Reshaping a minibinder against a PQQ-like protein

The starting design is a 73-residue minibinder that lays two helices against a PQQ-like domain-containing protein from Mucilaginibacter, mostly over the target's loops.

Target, possibly one domain of the protein: MKIHRFDIGTYSVEIDCAPPPYNPKSTGNANVYNALYFVESEYRHPSVYQISTFLSDNLLKRILIGAMGGATTVHENSFITEKDRLVICCSDTIFCLQTPDLSLLWKTKADDVTCFQIFKYQSDYIIHGEVEISRLSHNGDILWHQGGADIFTEEFKITDNYIYATDFGYRKYMFDFDGNNIS

Starting binder: REEERERLLALLVKVFKAYISFLRRFFKRKEREAAASRSGVSFSAEDREELREGFENFVSSASYILAELRALD

Co-folded model of the target and the binder:
């Protein structure tokens, strides 16, 4: 799915993971944006998302986010909506945006290559990264991070008591929420 | 500038890592599919497009970084 749309309270959010190319030095861009939140370059990223908020079908804000790690798409476990914020994986970076105005609260490079999934844990976030699993505070600070023998590309799940991960070679890992290996 | 050159070189390494990881994940998925269906590996039109897009993203990113590096001399 290229476009994801959902409601937060009285407004709706739309995420387009394949927006038209954008060059800030050009007058020929298809869309106008309230803000551009790019990690590296001003106008070239392999993962770029257009995010829009609406009230009763009226556009409130529209922005771009982008990063230059591994390419990502949007899916049910790649973002979290909360009362006043959207927290989303894009490439190697987690972006935390205030809603509905889409101002950037923080951004954190949570993996060396790719952030696959994000989960809420208490006031914090657990990030399933390709290279590492990490816990980020509500303010985007990395509380801990843990790698394995290879990239975490296989089964991943969070239970009430532990984080379960499986790497490329099918090695199995269990971590508690304080980042201790309890396998 | 030396700091910017080091940043761009590190970024180029990341781009290569991302592409290699993409290829590893893609072919592992294809291997899994072949095993589940008890057939040889086959590539759909969707598979070929995915491979094309992955390669184009890699070339685009690497070319951009190399151009930036060239501009620093």
């Amino acid at each position: 799915m290229k476009i994801h749309r959902f409601d937060i309270g009285t407004y709706s959010v739309e995420i387009d993971c394949a927006p038209p190319p954008y060059n800030p030095k050009s007058t020929g861009n298809a869309n106008v944006y309230n803000a551009l939140y790019f990690v590296e370059s001003e106008y070239r990223h392999p993962s770029v998302y257009q995010i829009s908020t609406f009230l009763s079908d009226n556009l409130l804000k529209r922005i771009l986010i982008g990063a230059m790690g591994g390419a990502t798409t949007v899916h049910e476990n790649s973002f979290i909506t909360e009362k006043d914020r959207l927290v989303i994986c894009c490439s190697d970076t987690i972006f935390c945006l205030q809603t509905p105005d889409l101002s950037l609260l923080w951004k954190t490079k949570a993996d060396d290559v790719t952030c696959f999934q994000i989960f809420k844990y208490q006031s914090d976030y657990i990030i399933h990264g390709e290279v590492e699993i990490s816990r980020l505070s509500h303010n985007g600070d990395i509380l801990w991070h843990q790698g394995g023998a290879d990239i975490f590309t296989e089964e991943f799940k969070i239970t009430d008591n532990y984080i379960y991960a499986t790497d490329f070679g099918y090695r199995k890992y269990m971590f508690d929420f304080d980042g201790n290996n309890i396998s | 500038r030396e700091e910017e050159r080091e940043r761009l070189l590190a970024l180029l390494v990341k781009v290569f890592k991302a592409y290699i990881s993409f290829l590893r994940r893609f072919f592992k998925r294809k291997e899994r599919e072949a095993a589940a269906s008890r057939s040889g590996v086959s590539f759909s039109a969707e598979d070929r497009e995915e491979l094309r897009e992955g390669f184009e993203n890699f070339v685009s990113s690497a070319s951009y970084i190399l151009a930036e590096l060239r501009a620093l001399d």

The first helix offers lysines and arginines to the target's acidic Glu40, Asp92, Asp112, Glu130, Asp150 and Glu154. The second rests by the target's Ser41, Arg44 and Met68. All structures and binding effects here are computed, and none is measured. Each step changes the binder and is compared with the reference, the best design up to that point.

The first step is Leu11→Lys, replacing a first-helix leucine that rests against the target's Glu40 and Met68. The result is a poorer predicted binder. Lysine forms a salt bridge to Glu40, but the binder's Arg7 loses its own, and the Met68 contact goes too. Nonpolar packing is probably given up for no net gain in charge pairing.

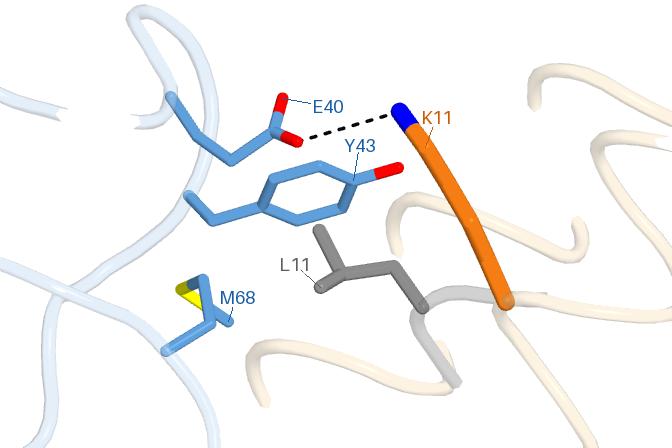
Leu11→Lys, with the old side chain in gray, the new in orange, and the target's Glu40, Tyr43 and Met68 in blue. Here and below, any dashes link polar atoms that lie close in one sampled model; the text counts only contacts that most of the models share.

Glu68→Asp shortens a second-helix residue that has no consistent contact with the target. This is expected to enhance affinity and becomes the reference. Aspartate lies against the target's Tyr43 and hydrogen-bonds to it, perhaps because the shorter chain holds its carboxylate in the right place. The binder's Lys14 also gains contacts with the target's Met68 and Asp112 backbone, and its Ala18 meets Gly69.

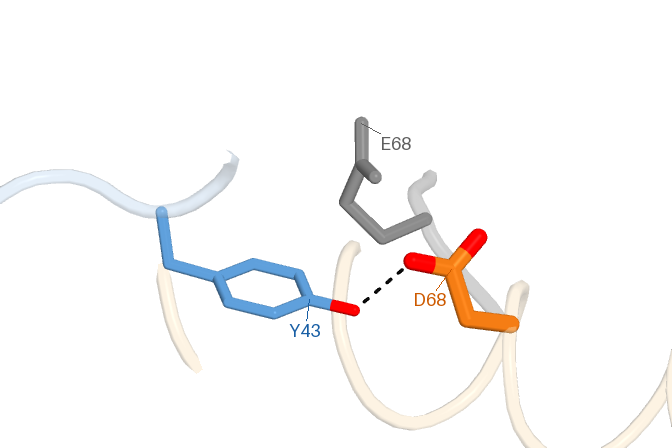
Glu68→Asp beside the target's Tyr43.

Lys17→Met and Ser21→Glu come together in the first helix. The lysine pairs with the target's Asp112 and touches Val113, while the serine hydrogen-bonds to Glu130. The combination is predicted to destabilize the complex greatly. Methionine keeps only the Val113 contact, and glutamate reaches Ile151 but puts negative charge beside Glu130. Either the lost salt bridge or the repulsion could be responsible.

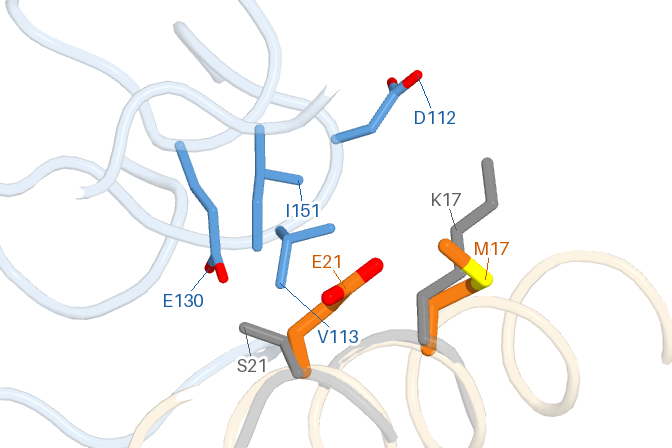
Lys17→Met and Ser21→Glu with the target's Asp112, Val113, Glu130 and Ile151.

Far along the first helix, Arg32→Met replaces a side chain that forms a salt bridge with the target's Glu154 and a hydrogen bond with Tyr170. Affinity is expected to fall sharply. Methionine only grazes Tyr170 and can supply neither polar interaction, which suggests that arginine anchors this end of the helix.

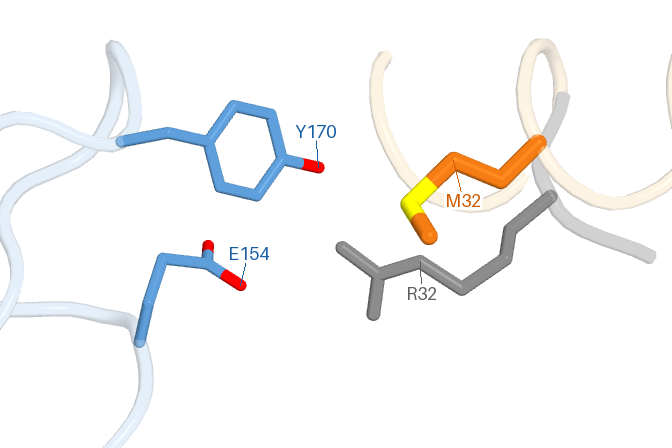
Arg32→Met near the target's Glu154 and Tyr170.

The next step combines Leu11→Met with Ala18→Gly. In the reference, the leucine touches the target's Glu40, Tyr43 and Met68, and the alanine sits against Gly69. The pair makes a far poorer predicted binder. It cannot be placed reliably on the target, so there are no contacts to interpret. Glycine tends to loosen helices, though this step cannot separate the two changes.

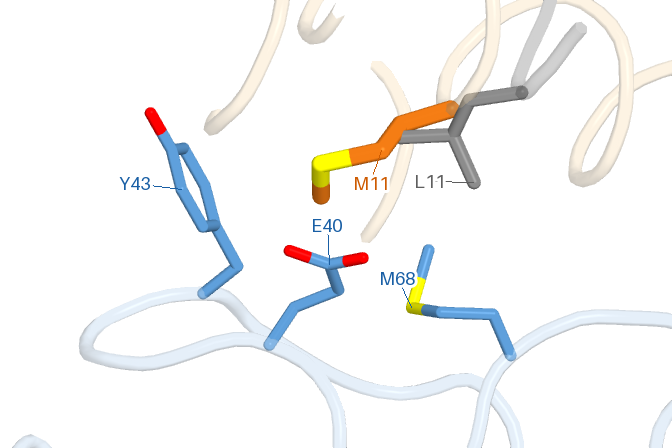
Leu11→Met with the target's Glu40, Tyr43 and Met68.

Ser21→Ile puts a branched hydrocarbon in place of the serine bonded to the target's Glu130. A large reduction in affinity is expected. Here too the binder's placement is uncertain, and the cause remains unclear.

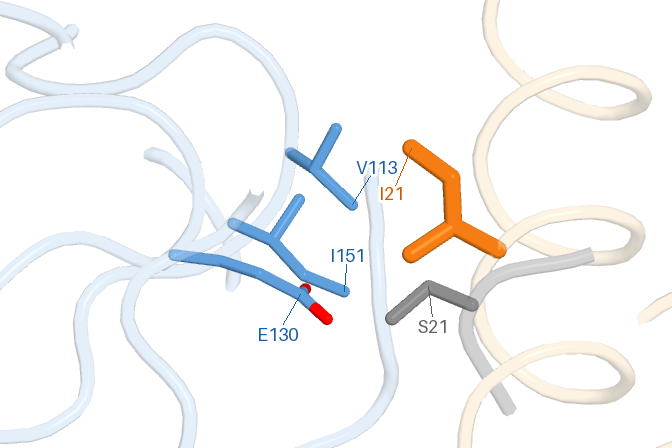
Ser21→Ile among the target's Val113, Glu130 and Ile151.

Leu11→Asp brings an acid to the spot where leucine meets the target's Glu40, Tyr43 and Met68. It is predicted to destabilize the complex. Those contacts disappear, as does the one between the binder's Leu8 and Tyr43. Aspartate's charge also sits near Glu40, likely adding repulsion to the lost packing.

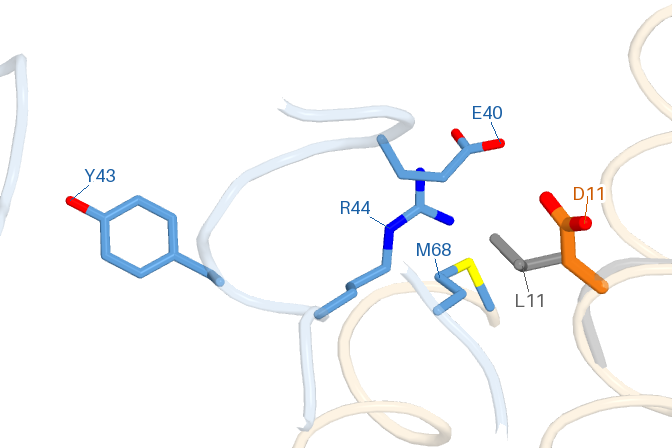
Leu11→Asp with the target's Glu40, Tyr43, Arg44 and Met68.

With Asp68→Ser, a small neutral residue replaces the aspartate that lies against and hydrogen-bonds to the target's Tyr43. This is a much poorer predicted binder. Serine keeps the hydrogen bond but not the packing, and the binder's Lys14 loses some of its hold on the target's Asp92 and Asp112. A hydrogen bond alone seems insufficient here.

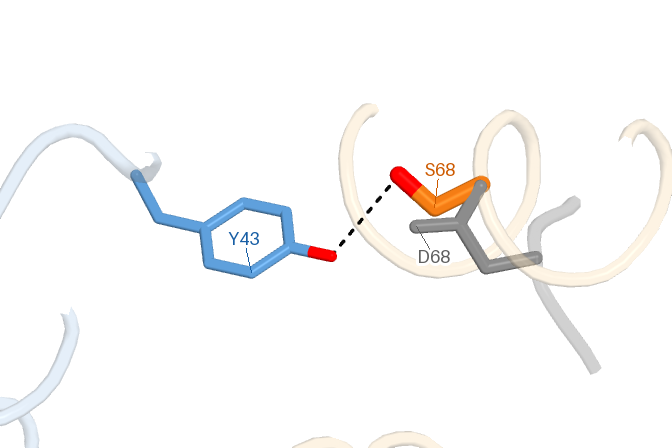
Asp68→Ser beside the target's Tyr43.

Leu11→Met now appears alone, again replacing the leucine against the target's Glu40, Tyr43 and Met68. The change is expected to reduce affinity. Methionine touches the same residues, so the contacts offer no explanation, though its flexible chain may fit less snugly. The loss is smaller than with Ala18→Gly included, suggesting that the glycine added to it.

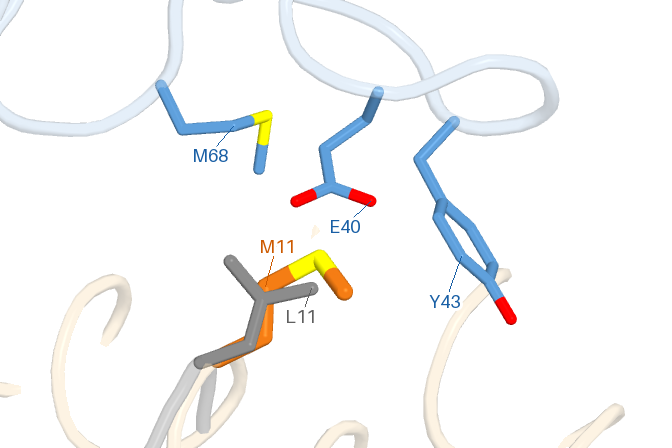
Leu11→Met near the target's Glu40, Tyr43 and Met68.

Arg25→His alters a first-helix residue that pairs with the target's Glu130 and leans on Thr153. The complex is predicted to be destabilized. The binder shifts to a different pose, with histidine touching Glu154 and hydrogen-bonding to the Thr153 backbone. Shorter and mostly neutral, it is probably a poor substitute for arginine's bridge to Glu130.

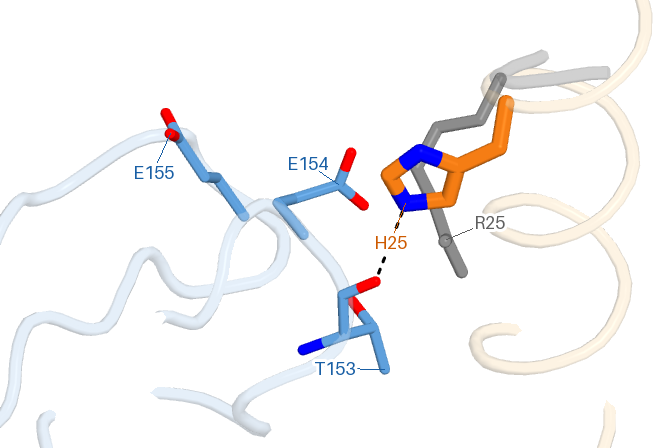
Arg25→His, with the old binder laid onto the new pose, near the target's Thr153, Glu154 and Glu155.

Asp68→Phe swaps the aspartate bonded to the target's Tyr43 for an aromatic ring. This is expected to reduce affinity greatly. The ring touches Glu42 and Tyr43 but cannot keep the hydrogen bond, and the binder's Ile65 loses contact with Tyr43. Of the residues tried here, only aspartate provides both bonding and packing, which may explain its advantage.

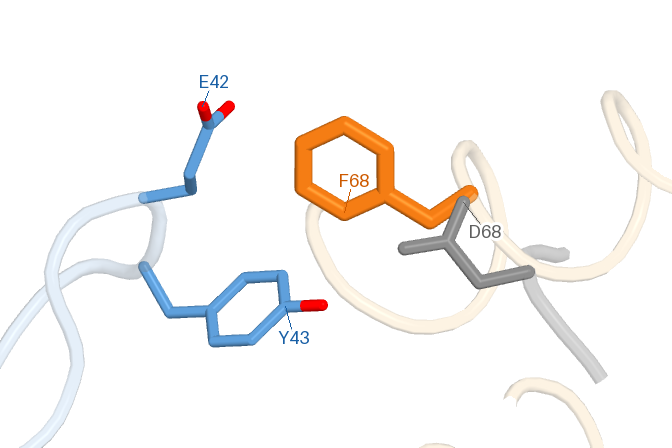
Asp68→Phe with the target's Glu42 and Tyr43.

In the second helix, Asn57→Phe replaces an asparagine that hydrogen-bonds to the target's Arg44. The result is a better predicted binder and the new reference. The ring spreads across Arg44, His45 and Pro46. Arginine, histidine and proline all stack well with aromatics, so this broader contact plausibly outweighs the lost bond.

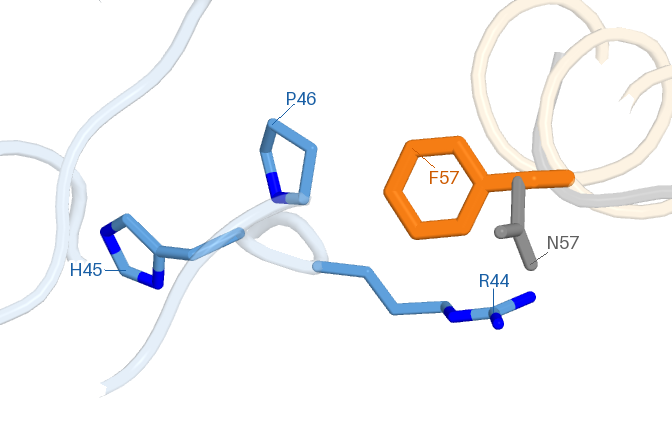
Asn57→Phe with the target's Arg44, His45 and Pro46.

Ser21→Leu and Tyr64→His change both helices at once. The serine bonds to the target's Glu130, and the tyrosine rests on Tyr43. Together they are predicted to stabilize the complex, and both carry forward. Leucine nestles among Val113, Glu130 and Ile151, while histidine keeps the Tyr43 contact. The added nonpolar packing may help, but neither change can be credited alone. Why isoleucine fared so differently, in an earlier reference, is unexplained.

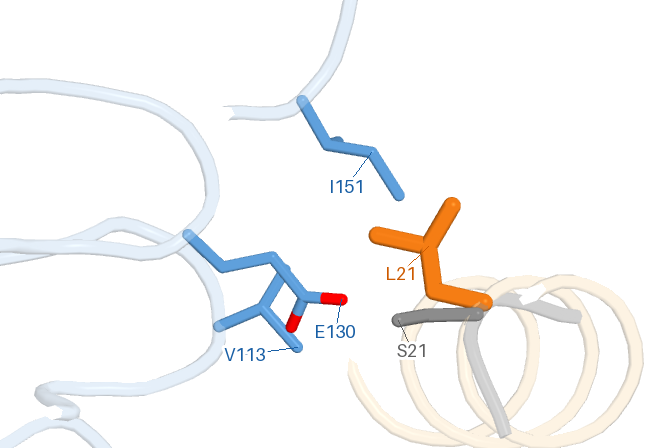
Ser21→Leu among the target's Val113, Glu130 and Ile151.

Arg24→Tyr replaces a first-helix arginine that pairs with the target's Asp150 and lies along Phe168. Reduced affinity is expected. Tyrosine still touches Phe168, but the Asp150 bridge is gone, and the binder's Lys28 trades its bridge to Glu154 for a hydrogen bond to Tyr170. The lost charge pairing is the likely cost.

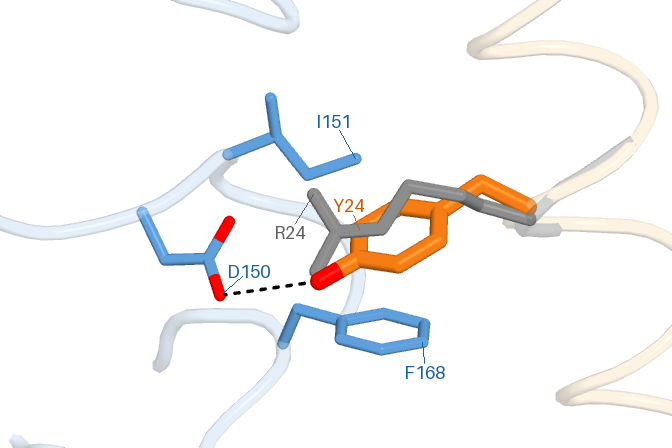
Arg24→Tyr with the target's Asp150, Ile151 and Phe168.

Ser60→Asn enlarges a second-helix residue that now only brushes the target's Arg44. Predicted affinity is essentially unchanged, and the reference stays. Asparagine finds no lasting partner, and the binder's Glu56 loses its salt bridge to Arg44, so both positions appear to contribute little.

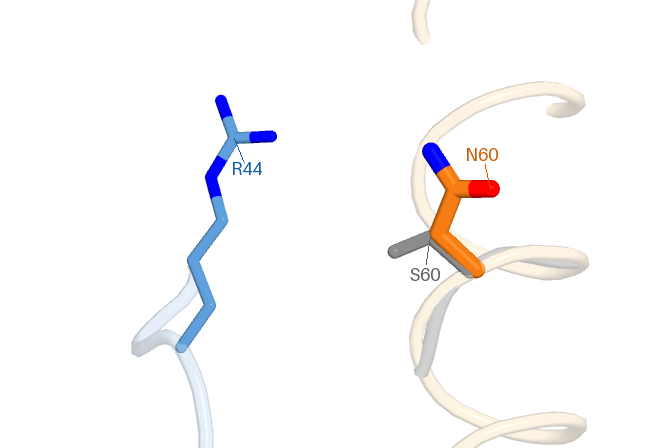
Ser60→Asn near the target's Arg44.

Leu21→Val trims the side chain lying among the target's Val113, Glu130 and Ile151. The complex is predicted to be about as stable as before, and leucine is kept. Valine no longer reaches Val113 but retains the other contacts, which may be enough. Since valine branches next to the backbone just as isoleucine does, branching alone seems unlikely to explain the isoleucine result.

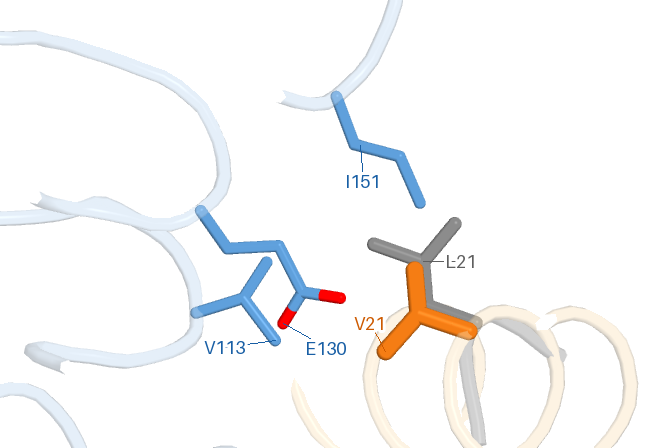
Leu21→Val with the target's Val113, Glu130 and Ile151.

Arg25→Tyr returns to the arginine that pairs with the target's Glu130 and touches Thr153. It gives a poorer predicted binder. Tyrosine keeps the Thr153 contact but, like histidine, loses the salt bridge, pointing again to a need for positive charge.

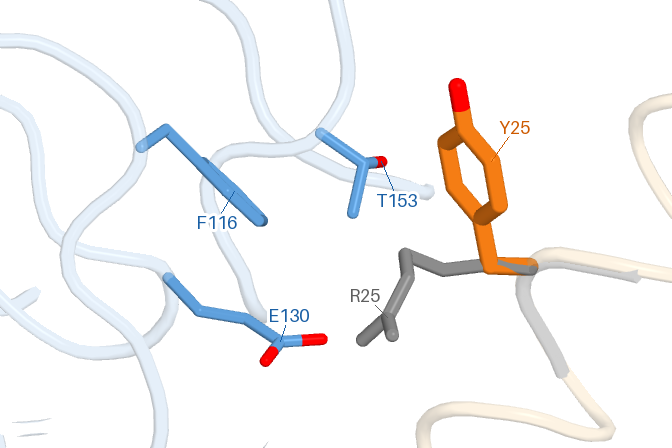
Arg25→Tyr with the target's Phe116, Glu130 and Thr153.

Leu11→Ser and Lys17→Thr introduce two small polar residues. The leucine meets the target's Glu40, Tyr43 and Met68, and the lysine contacts Asp112 and Val113. The pair is predicted to destabilize the complex severely. Serine makes no steady contact, threonine just skims Val113, and the binder's Lys14 also loses its bridge to Asp112. Lost packing and lost charge pairing may both contribute.

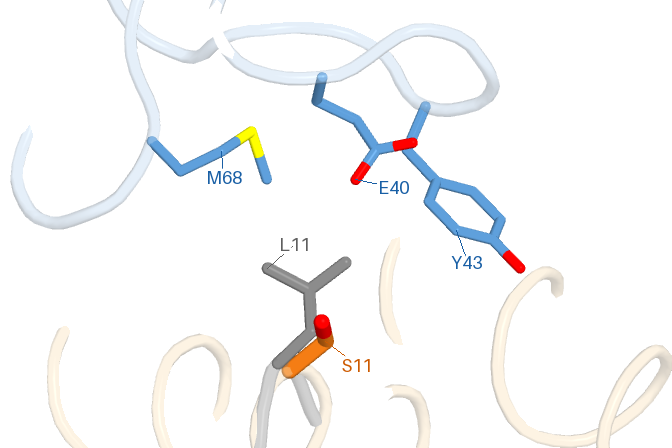
Leu11→Ser with the target's Glu40, Tyr43 and Met68.

The best design overall carries Ser21→Leu, Asn57→Phe, Tyr64→His and Glu68→Asp. It is a far better predicted binder than the start, and its interface is modelled with confidence.

Final binder: REEERERLLALLVKVFKAYILFLRRFFKRKEREAAASRSGVSFSAEDREELREGFEFFVSSASHILADLRALD

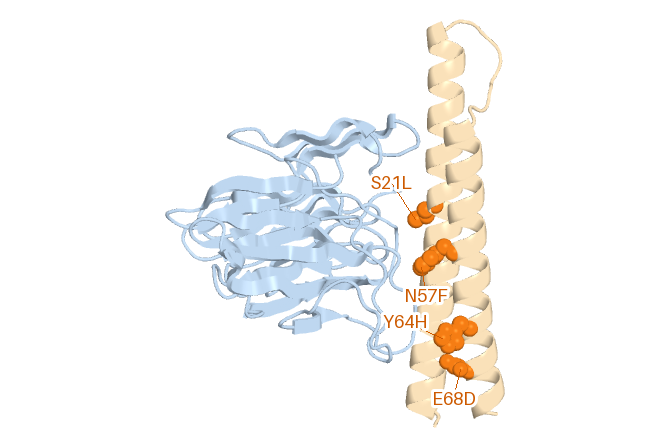
The whole final complex, with the target in pale blue, the binder in pale orange and the side chains that differ from the start as orange spheres.

For this target, the predictions favor long, positively charged side chains along the first helix: Arg24 for the target's Asp150, Arg25 for Glu130 and Arg32 for Glu154. The binder's Arg7, Lys14, Lys17 and Lys28 extend that pattern, though none was changed alone. Between the charges, they favor leucine at 11, against the target's Glu40, Tyr43 and Met68, and leucine or valine at 21, by Ile151, with Ala18 retained against Gly69.

On the second helix, the predictions favor phenylalanine at 57, over the target's Arg44 to Pro46, and aspartate at 68 to both touch and hydrogen-bond to Tyr43. His64 also rests on that tyrosine, while position 60 accepts serine or asparagine. They weigh against neutral replacements for those three arginines, acids beside the target's Glu40 or Glu130, isoleucine at 21 as tested, and small or charged residues at 11.